The starting design was an 88-residue helical minibinder set against a glutathione S-transferase domain protein from Actinomycetota.

Target sequence: MTIYHIASRTDWTDALTTGAYHVSTRGRTVEQEGFIHASTAPQVAGVANAYYADAEDLVLLVIDPERLTAPLRYDAVPGADEPFPHIYGPLNADAVTGTAELRRDADGRYVFEG

Starting binder sequence: MLSDEELAEKVVEEVAEEYGIEDEEVKEAVAYMFAYQLRSGMLPESLEDARERLSGTRNPIFKFAKTEEGVEFYLRAGEELRKRWEER

Here is the predicted structure of the unmutated complex.
């Protein structure tokens, strides 16, 4: 099942150079957090609006979990209907099969159709 | 020889028992996190380091760590894992 990560374009561009992406969420590395936060398609908009509402220049990384070199777990999160995918290590760049744009609607909220 | 994940699971289970942490999903997630931190050289090194990491985290396994006991658990489990890994 495809999973997604909301990244700054700068961080993703850097990861293409090194081969590995180390940002878990805004302001925290995978080394600090212990895993990289990711989302299923239905979870993307909620995460974008909760934690990235004031952010600019974002890109949505499209991830094939079968290409991940780090362990993937689906962890329960309080207040969430479904568990969230967490990548327990750096995201190898060759697991990212593409990127997508996060768009805002007329009210300025992020939307994502999958 | 135990893998990093297997060693972390064992250490986390033992230390969690001392701190009364029983949630299996929390223990397994902590073990995976510690296996990565072990490999990357980023296991916590002091109470201040542990506290700093926990103050800013959105990692759900750290909900128990909003207390001083949770901070101590995080440090103690990391210290024990480092010790056993070095003794392997």
């Amino acid at each position: 099942m495809t999973i997604y990560h909301i990244a700054s374009r700068t961080d993703w561009t850097d990861a293409l150079t090194t081969g590995a992406y180390h940002v878990s969420t805004r302001g925290r590395t995978v080394e600090q957090e212990g895993f990289i936060h990711a989302s299923t398609a239905p979870q993307v908009a909620g995460v974008a609006n909760a934690y990235y509402a004031d952010a600019e220049d974002l890109v949505l990384l499209v991830i094939d979990p079968e290409r991940l070199t780090a362990p993937l777990r689906y962890d329960a999160v309080p207040g969430a209907d479904e568990p969230f995918p967490h990548i327990y290590g750096p995201l190898n760049a060759d697991a990212v099969t593409g990127t997508a744009e996060l768009r805002r609607d007329a009210d300025g909220r992020y939307v994502f159709e999958g | 020889m135990l893998s990093d994940e297997e060693l972390a699971e064992k250490v986390v289970e033992e230390v969690a028992e001392e701190y009364g942490i029983e949630d299996e999903e929390v223990k397994e997630a902590v073990a995976y996190m510690f296996a990565y931190q072990l490999r990357s050289g980023m296991l916590p090194e002091s109470l201040e380091d542990a506290r700093e990491r926990l103050s800013g985290t959105r990692n759900p396994i750290f909900k128990f760590a909003k207390t001083e006991e949770g901070v101590e658990f995080y440090l103690r489990a990391g210290e024990e894992l480092r010790k056993r890994w070095e003794e392997r």

All structures and binding effects described here were computed, not measured.

The binder's second helix supplied much of the interface. Its Glu28 formed a salt bridge with target Arg73, while Tyr32 and Met33 lay against target Tyr88 and nearby residues. Binder Tyr36 rested on target Val30, Glu31, Gly89 and Pro90. Target Glu31, in a helix, also made hydrogen bonds with binder Tyr36 and Gln37 and touched binder Met42. Further along the binder, Arg53 met target Arg28, and the loop from Thr57 to Pro60 reached target Glu33, Phe35, Tyr51 and His86.

## Trial 1: Thr57Asn

Thr57Asn gave a binder predicted to be looser than the baseline, at this point the starting design. The loop threonine had hydrogen-bonded to target Glu33, whereas the variant could not be placed reliably on the target. Asparagine can also donate a hydrogen bond, so its different reach or shape may have been the difficulty. Thr57 stayed.

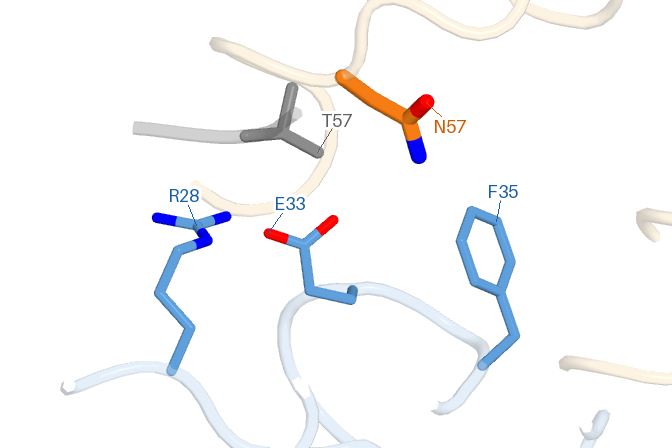
Thr57Asn near target Arg28, Glu33 and Phe35, with the old side chain gray, the new one orange and target residues blue. In every panel, a dashed line is a polar contact in that particular model; some don't hold up in repeat predictions, and the text doesn't count them.

## Trial 2: Arg53Tyr

With Arg53Tyr, in the third helix, binding was expected to be compromised. The arginine had used its backbone to hydrogen-bond to target Arg28, and the tyrosine variant found no dependable binding position. Tyrosine has the same backbone atoms, so that bond alone did not explain the result. The swap was dropped.

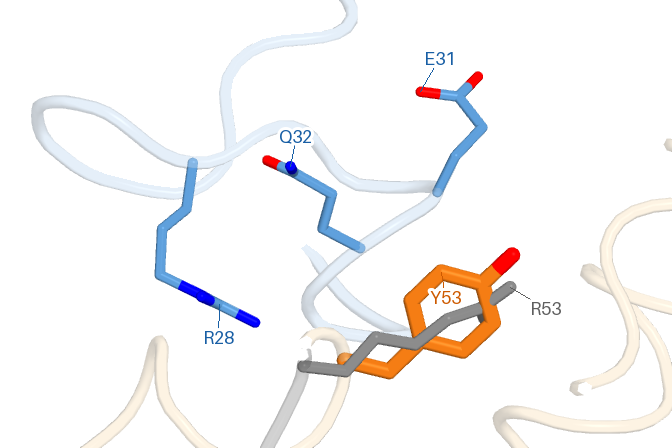
Arg53Tyr beside target Arg28, Glu31 and Gln32.

## Trial 3: Glu25Asp

According to the prediction, Glu25Asp made the binder better at holding the target. The glutamate, in the second helix, had only grazed target Arg73 and Ala76, and the aspartate grazed Arg73 alone. The swap kept the negative charge on a shorter side chain, but such faint contacts offered no clear reason for the gain. Asp25 entered the baseline.

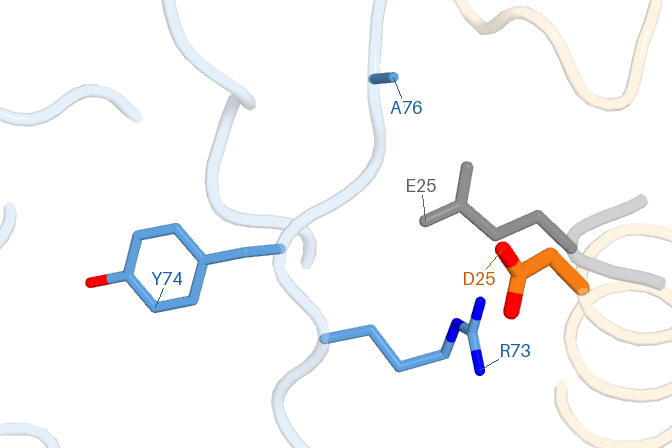
Glu25Asp with target Arg73, Tyr74 and Ala76.

## Trial 4: Val15Ala

Val15Ala was modelled as binding more tightly than the baseline and was carried forward. Neither residue at this first-helix position kept up any contact with the target. Elsewhere, binder Pro60 settled against target His86, as it had in the starting design. The smaller, helix-favoring alanine may have acted indirectly, through the binder's own fold.

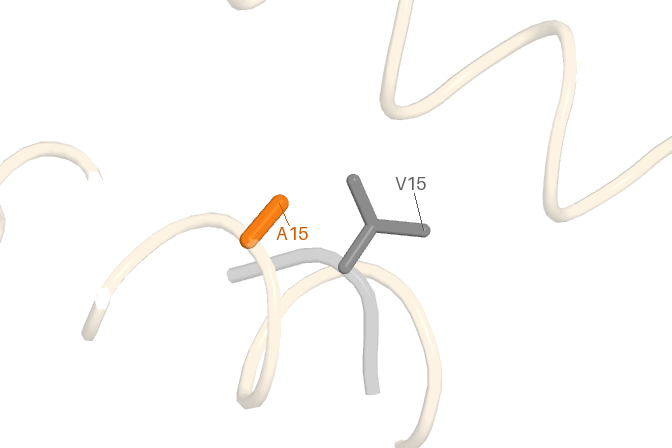
Val15Ala, with no target residue near enough to be drawn.

## Trial 5: Gln37Met

With Gln37Met, predicted binding was severely compromised. From the second helix, the glutamine had hydrogen-bonded to the backbone of target Glu31 and Gln32, and the variant yielded no trustworthy arrangement of the complex. Methionine is similar in length but has no amide, which suggested that the polar tip mattered. Gln37 was retained.

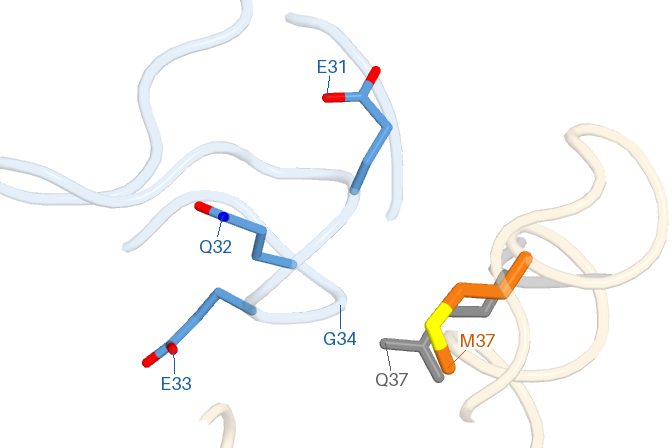
Gln37Met alongside target Glu31, Gln32, Glu33 and Gly34.

## Trial 6: Met42Ser

The prediction had Met42Ser holding the target better, and it became the baseline. In the loop after the second helix, serine lay against target Glu31 as methionine had. Hydrogen bonds were lost between the binder's Asp25 backbone and target Arg73, and between binder Gln37 and the target's Gln32 backbone, so the contacts did not account for the gain. A small polar residue may simply have suited the charged glutamate better.

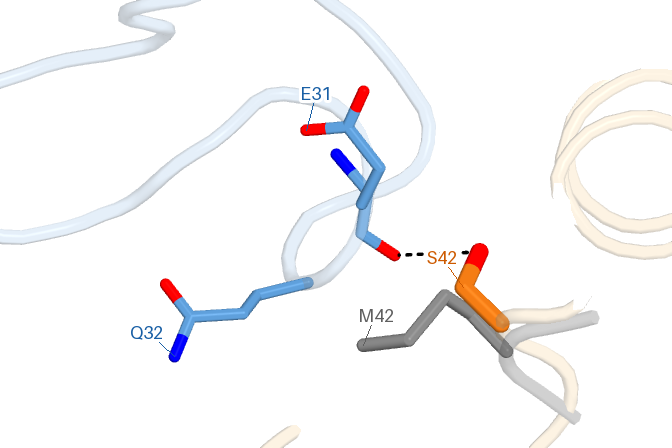
Met42Ser next to target Glu31 and Gln32.

## Trial 7: Gln37Met

Gln37Met, now on the baseline carrying Ser42, was computed to bind far more loosely and was discarded. Glutamine's hydrogen bond to the backbone of target Glu31 gave way to a glancing touch. Binder Ala29 gained contact with target Tyr88, and binder Tyr36 and Arg58 formed hydrogen bonds to target His22 and Tyr51, respectively. These additions apparently could not make up for the missing amide.

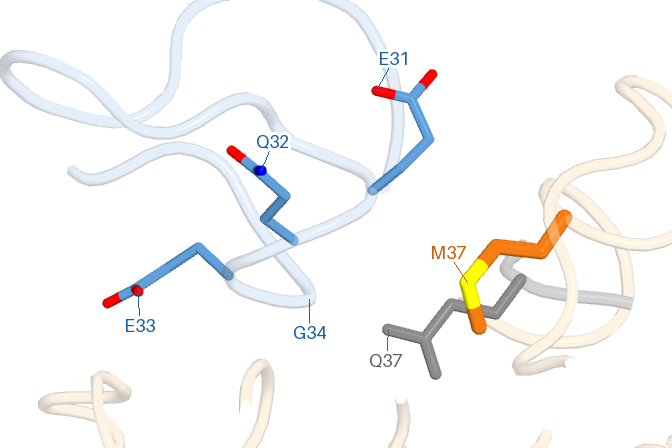
Gln37Met with target Glu31, Gln32, Glu33 and Gly34.

## Trial 8: Pro60Asn

With Pro60Asn, binding was expected to improve, and the swap was kept. By this stage the loop proline had no lasting contact with the target, and asparagine only brushed target Val77 and Pro78. More changed elsewhere: binder Ile61 came to rest on target Phe35, binder Arg53 hydrogen-bonded to the backbone of target Glu31, and the binder's Asp25 backbone regained its bond to target Arg73. Proline's ring restricts the main chain, so removing it may have let the loop settle more favorably.

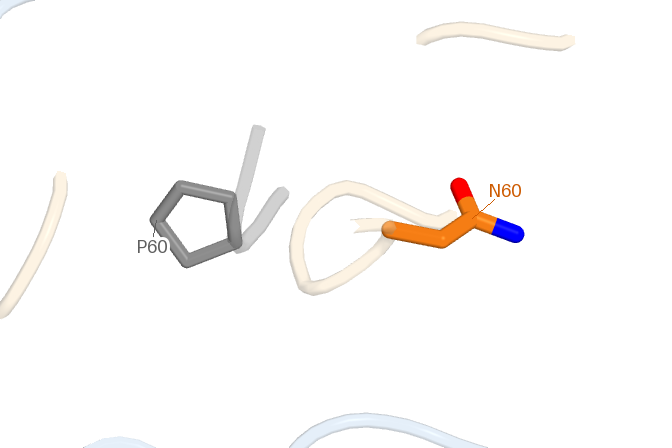
Pro60Asn, with no target residue within drawing distance.

## Trial 9: Arg53Tyr

According to the prediction, Arg53Tyr made this newer baseline far worse at holding the target. Besides its backbone bond to target Arg28, the arginine now bonded to the backbone of target Glu31 and leaned on target Gln32. The variant had no reliable placement and was set aside. A rigid ring probably could not reproduce the reach of arginine's flexible, positively charged side chain.

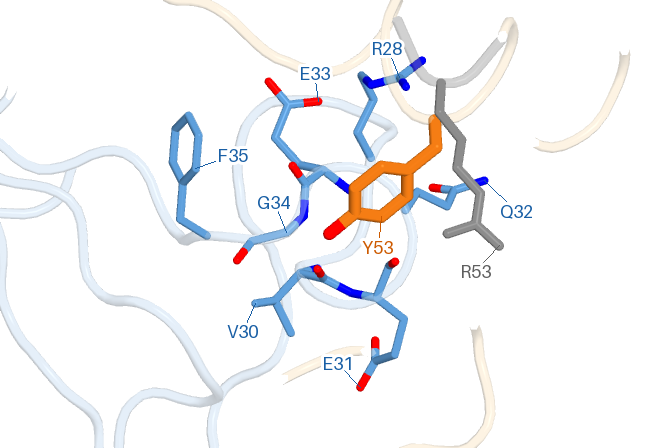
Arg53Tyr with target Arg28 and the stretch from Val30 to Phe35.

## Trial 10: Arg53Gln

Arg53Gln gave a binder predicted to be far looser than the baseline. Where arginine had engaged target Arg28, Glu31 and Gln32, the glutamine variant's position was too uncertain to assign contacts. Glutamine is flexible and donates hydrogen bonds, but it is shorter and neutral, pointing to a need for length, charge or both. Arg53 stayed.

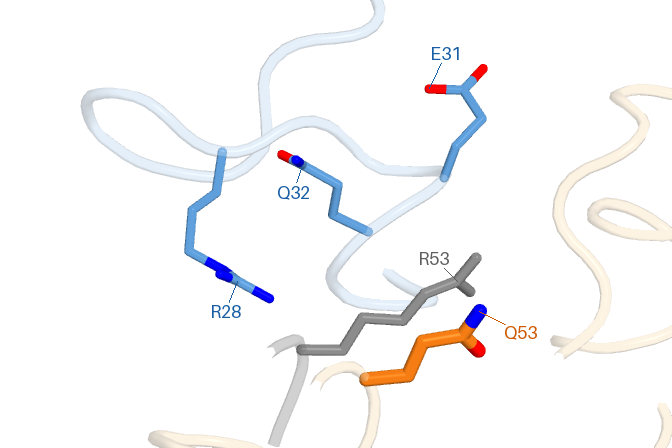
Arg53Gln near target Arg28, Glu31 and Gln32.

## Trial 11: Ala29Ser

With Ala29Ser, modelled binding was essentially untouched, so the baseline stood. The second-helix alanine had lightly touched target Arg73, Asp75 and Tyr88, and serine hydrogen-bonded to Arg73 and Asp75. Binder Gln37 also gained contact with target Gly34, and binder Ser42 bonded to the backbone of target Glu31. However, binder Ile61 came away from target Val77 and His86, and that lost packing may have cancelled the polar gains.

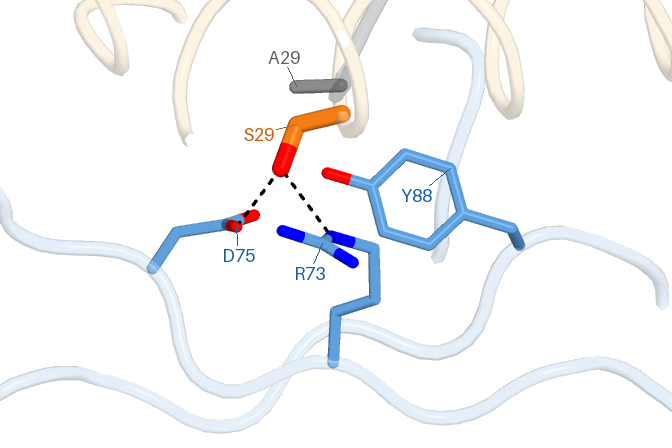
Ala29Ser facing target Arg73, Asp75 and Tyr88.

## Trial 12: Tyr36Trp

The prediction had Tyr36Trp holding the target less well, and it was not adopted. Tryptophan preserved this second-helix position's packing with target Val30, Glu31, Gly89 and Pro90, and its hydrogen bond to Glu31. Binder Asp25 gained a salt bridge with target Arg73, and binder Asn60 met target Pro78. Against that, binder Arg58 lost its hydrogen bond to target His37, and binder Ile61 left target Phe35 and Val77. The larger ring may have shifted the binder at the loop's expense.

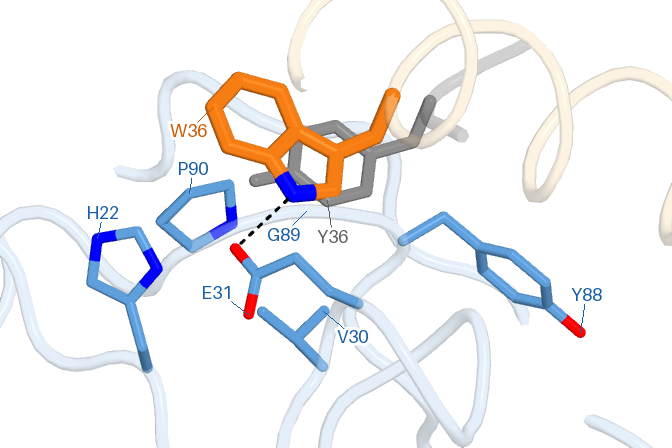
Tyr36Trp among target His22, Val30, Glu31, Tyr88, Gly89 and Pro90.

## Trial 13: Gln37Leu

Gln37Leu was computed to bind more loosely than the baseline. Leucine sat against target Glu31, but its side chain could not hydrogen-bond to the backbone there as glutamine had. Target Arg73 gained a salt bridge with binder Asp25 and contact with binder Ala29, while binder Tyr36 lost target Val30. As with methionine, a nonpolar side chain seemed a poor substitute for the amide, and Gln37 remained.

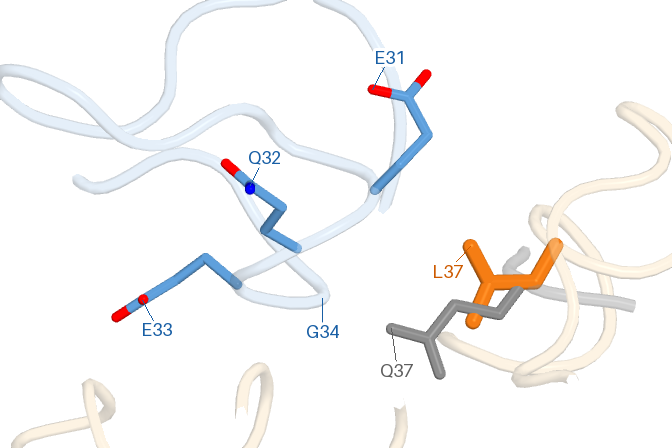
Gln37Leu beside target Glu31, Gln32, Glu33 and Gly34.

## Trial 14: Ser42Tyr

With Ser42Tyr, binding was expected to be badly compromised. Serine had touched target Glu31, and tyrosine extended to target Gln32 as well. Meanwhile, binder Arg53 lost its contact with that same Gln32 and its hydrogen bond to the Glu31 backbone. The bulky ring probably crowded the arginine out, consistent with serine's earlier advantage over methionine. Ser42 was kept.

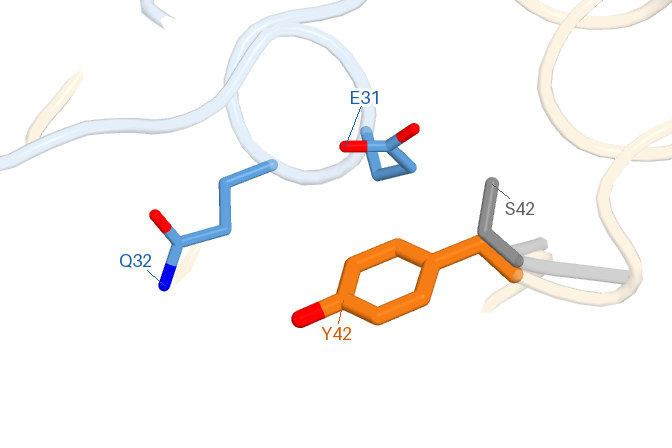
Ser42Tyr with target Glu31 and Gln32.

## Trial 15: Arg39Ala

According to the prediction, Arg39Ala made the binder no better or worse at holding the target. Although the position lay in the second helix, neither residue had a persistent target contact, so the long side chain and its charge appeared dispensable. The baseline kept Arg39.

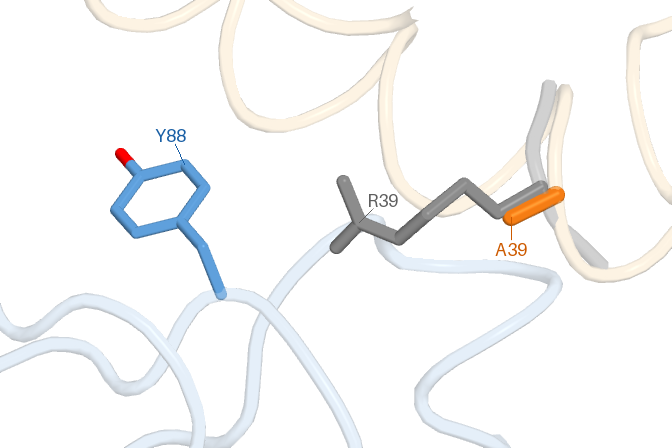
Arg39Ala shown with target Tyr88.

## Trial 16: Arg53Asp

Arg53Asp was predicted to leave the binder far looser than the baseline and was rejected. Arginine had held target Arg28, Glu31 and Gln32, whereas the variant could not be positioned with confidence. Aspartate is much shorter, and its negative charge may also have been unwelcome near target Glu31.

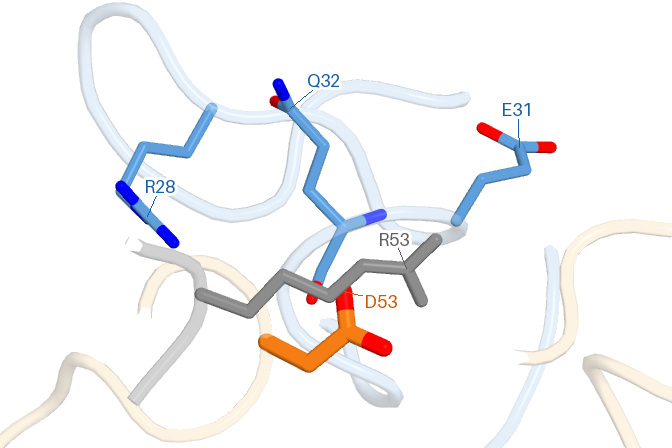
Arg53Asp alongside target Arg28, Glu31 and Gln32.

## The final design

The best design combined Val15Ala, Glu25Asp, Met42Ser and Pro60Asn. It was predicted to bind far better than the starting design, and its interface was modelled with confidence.

Final binder sequence: MLSDEELAEKVVEEAAEEYGIEDEDVKEAVAYMFAYQLRSGSLPESLEDARERLSGTRNNIFKFAKTEEGVEFYLRAGEELRKRWEER

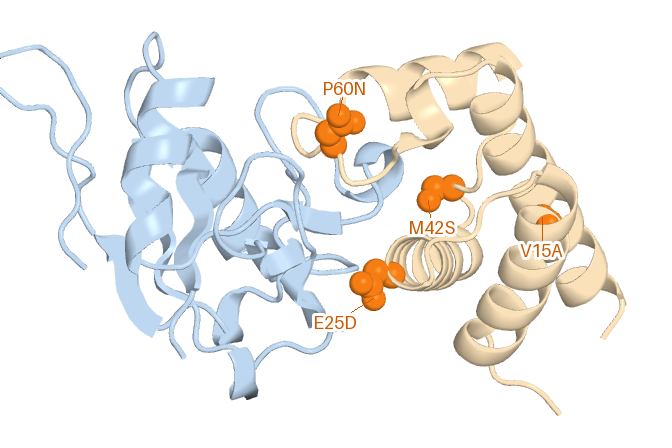
The whole final complex, with the target pale blue, the binder pale orange and side chains that differ from the start as orange spheres.

## What the target wants from a binder

The predictions favored a binder anchored around target Glu31. That meant glutamine at binder position 37 to hydrogen-bond to the target backbone, tyrosine over tryptophan at 36, and arginine at 53 to engage target Arg28, Glu31 and Gln32. A small serine at binder position 42 appeared to leave that arginine room.

Binder Glu28, Tyr32 and Met33 supplied an acidic partner for target Arg73 and hydrophobic packing around target Tyr88, though none was varied. In the final loop, binder Arg58 met target Thr25, His37 and Tyr51, while the nonpolar Ile61 lay against target Phe35, Asp75, Val77 and His86. The predictions also preferred asparagine to proline at binder position 60, alanine at 15 and aspartate at 25, despite little or no direct side-chain contact.

They disfavored methionine or leucine at binder position 37, bulk at 42, every replacement tried at 53 and, in the starting design, asparagine at 57. New local contacts brought no predicted benefit when binder Arg53 or Ile61 lost contacts in exchange.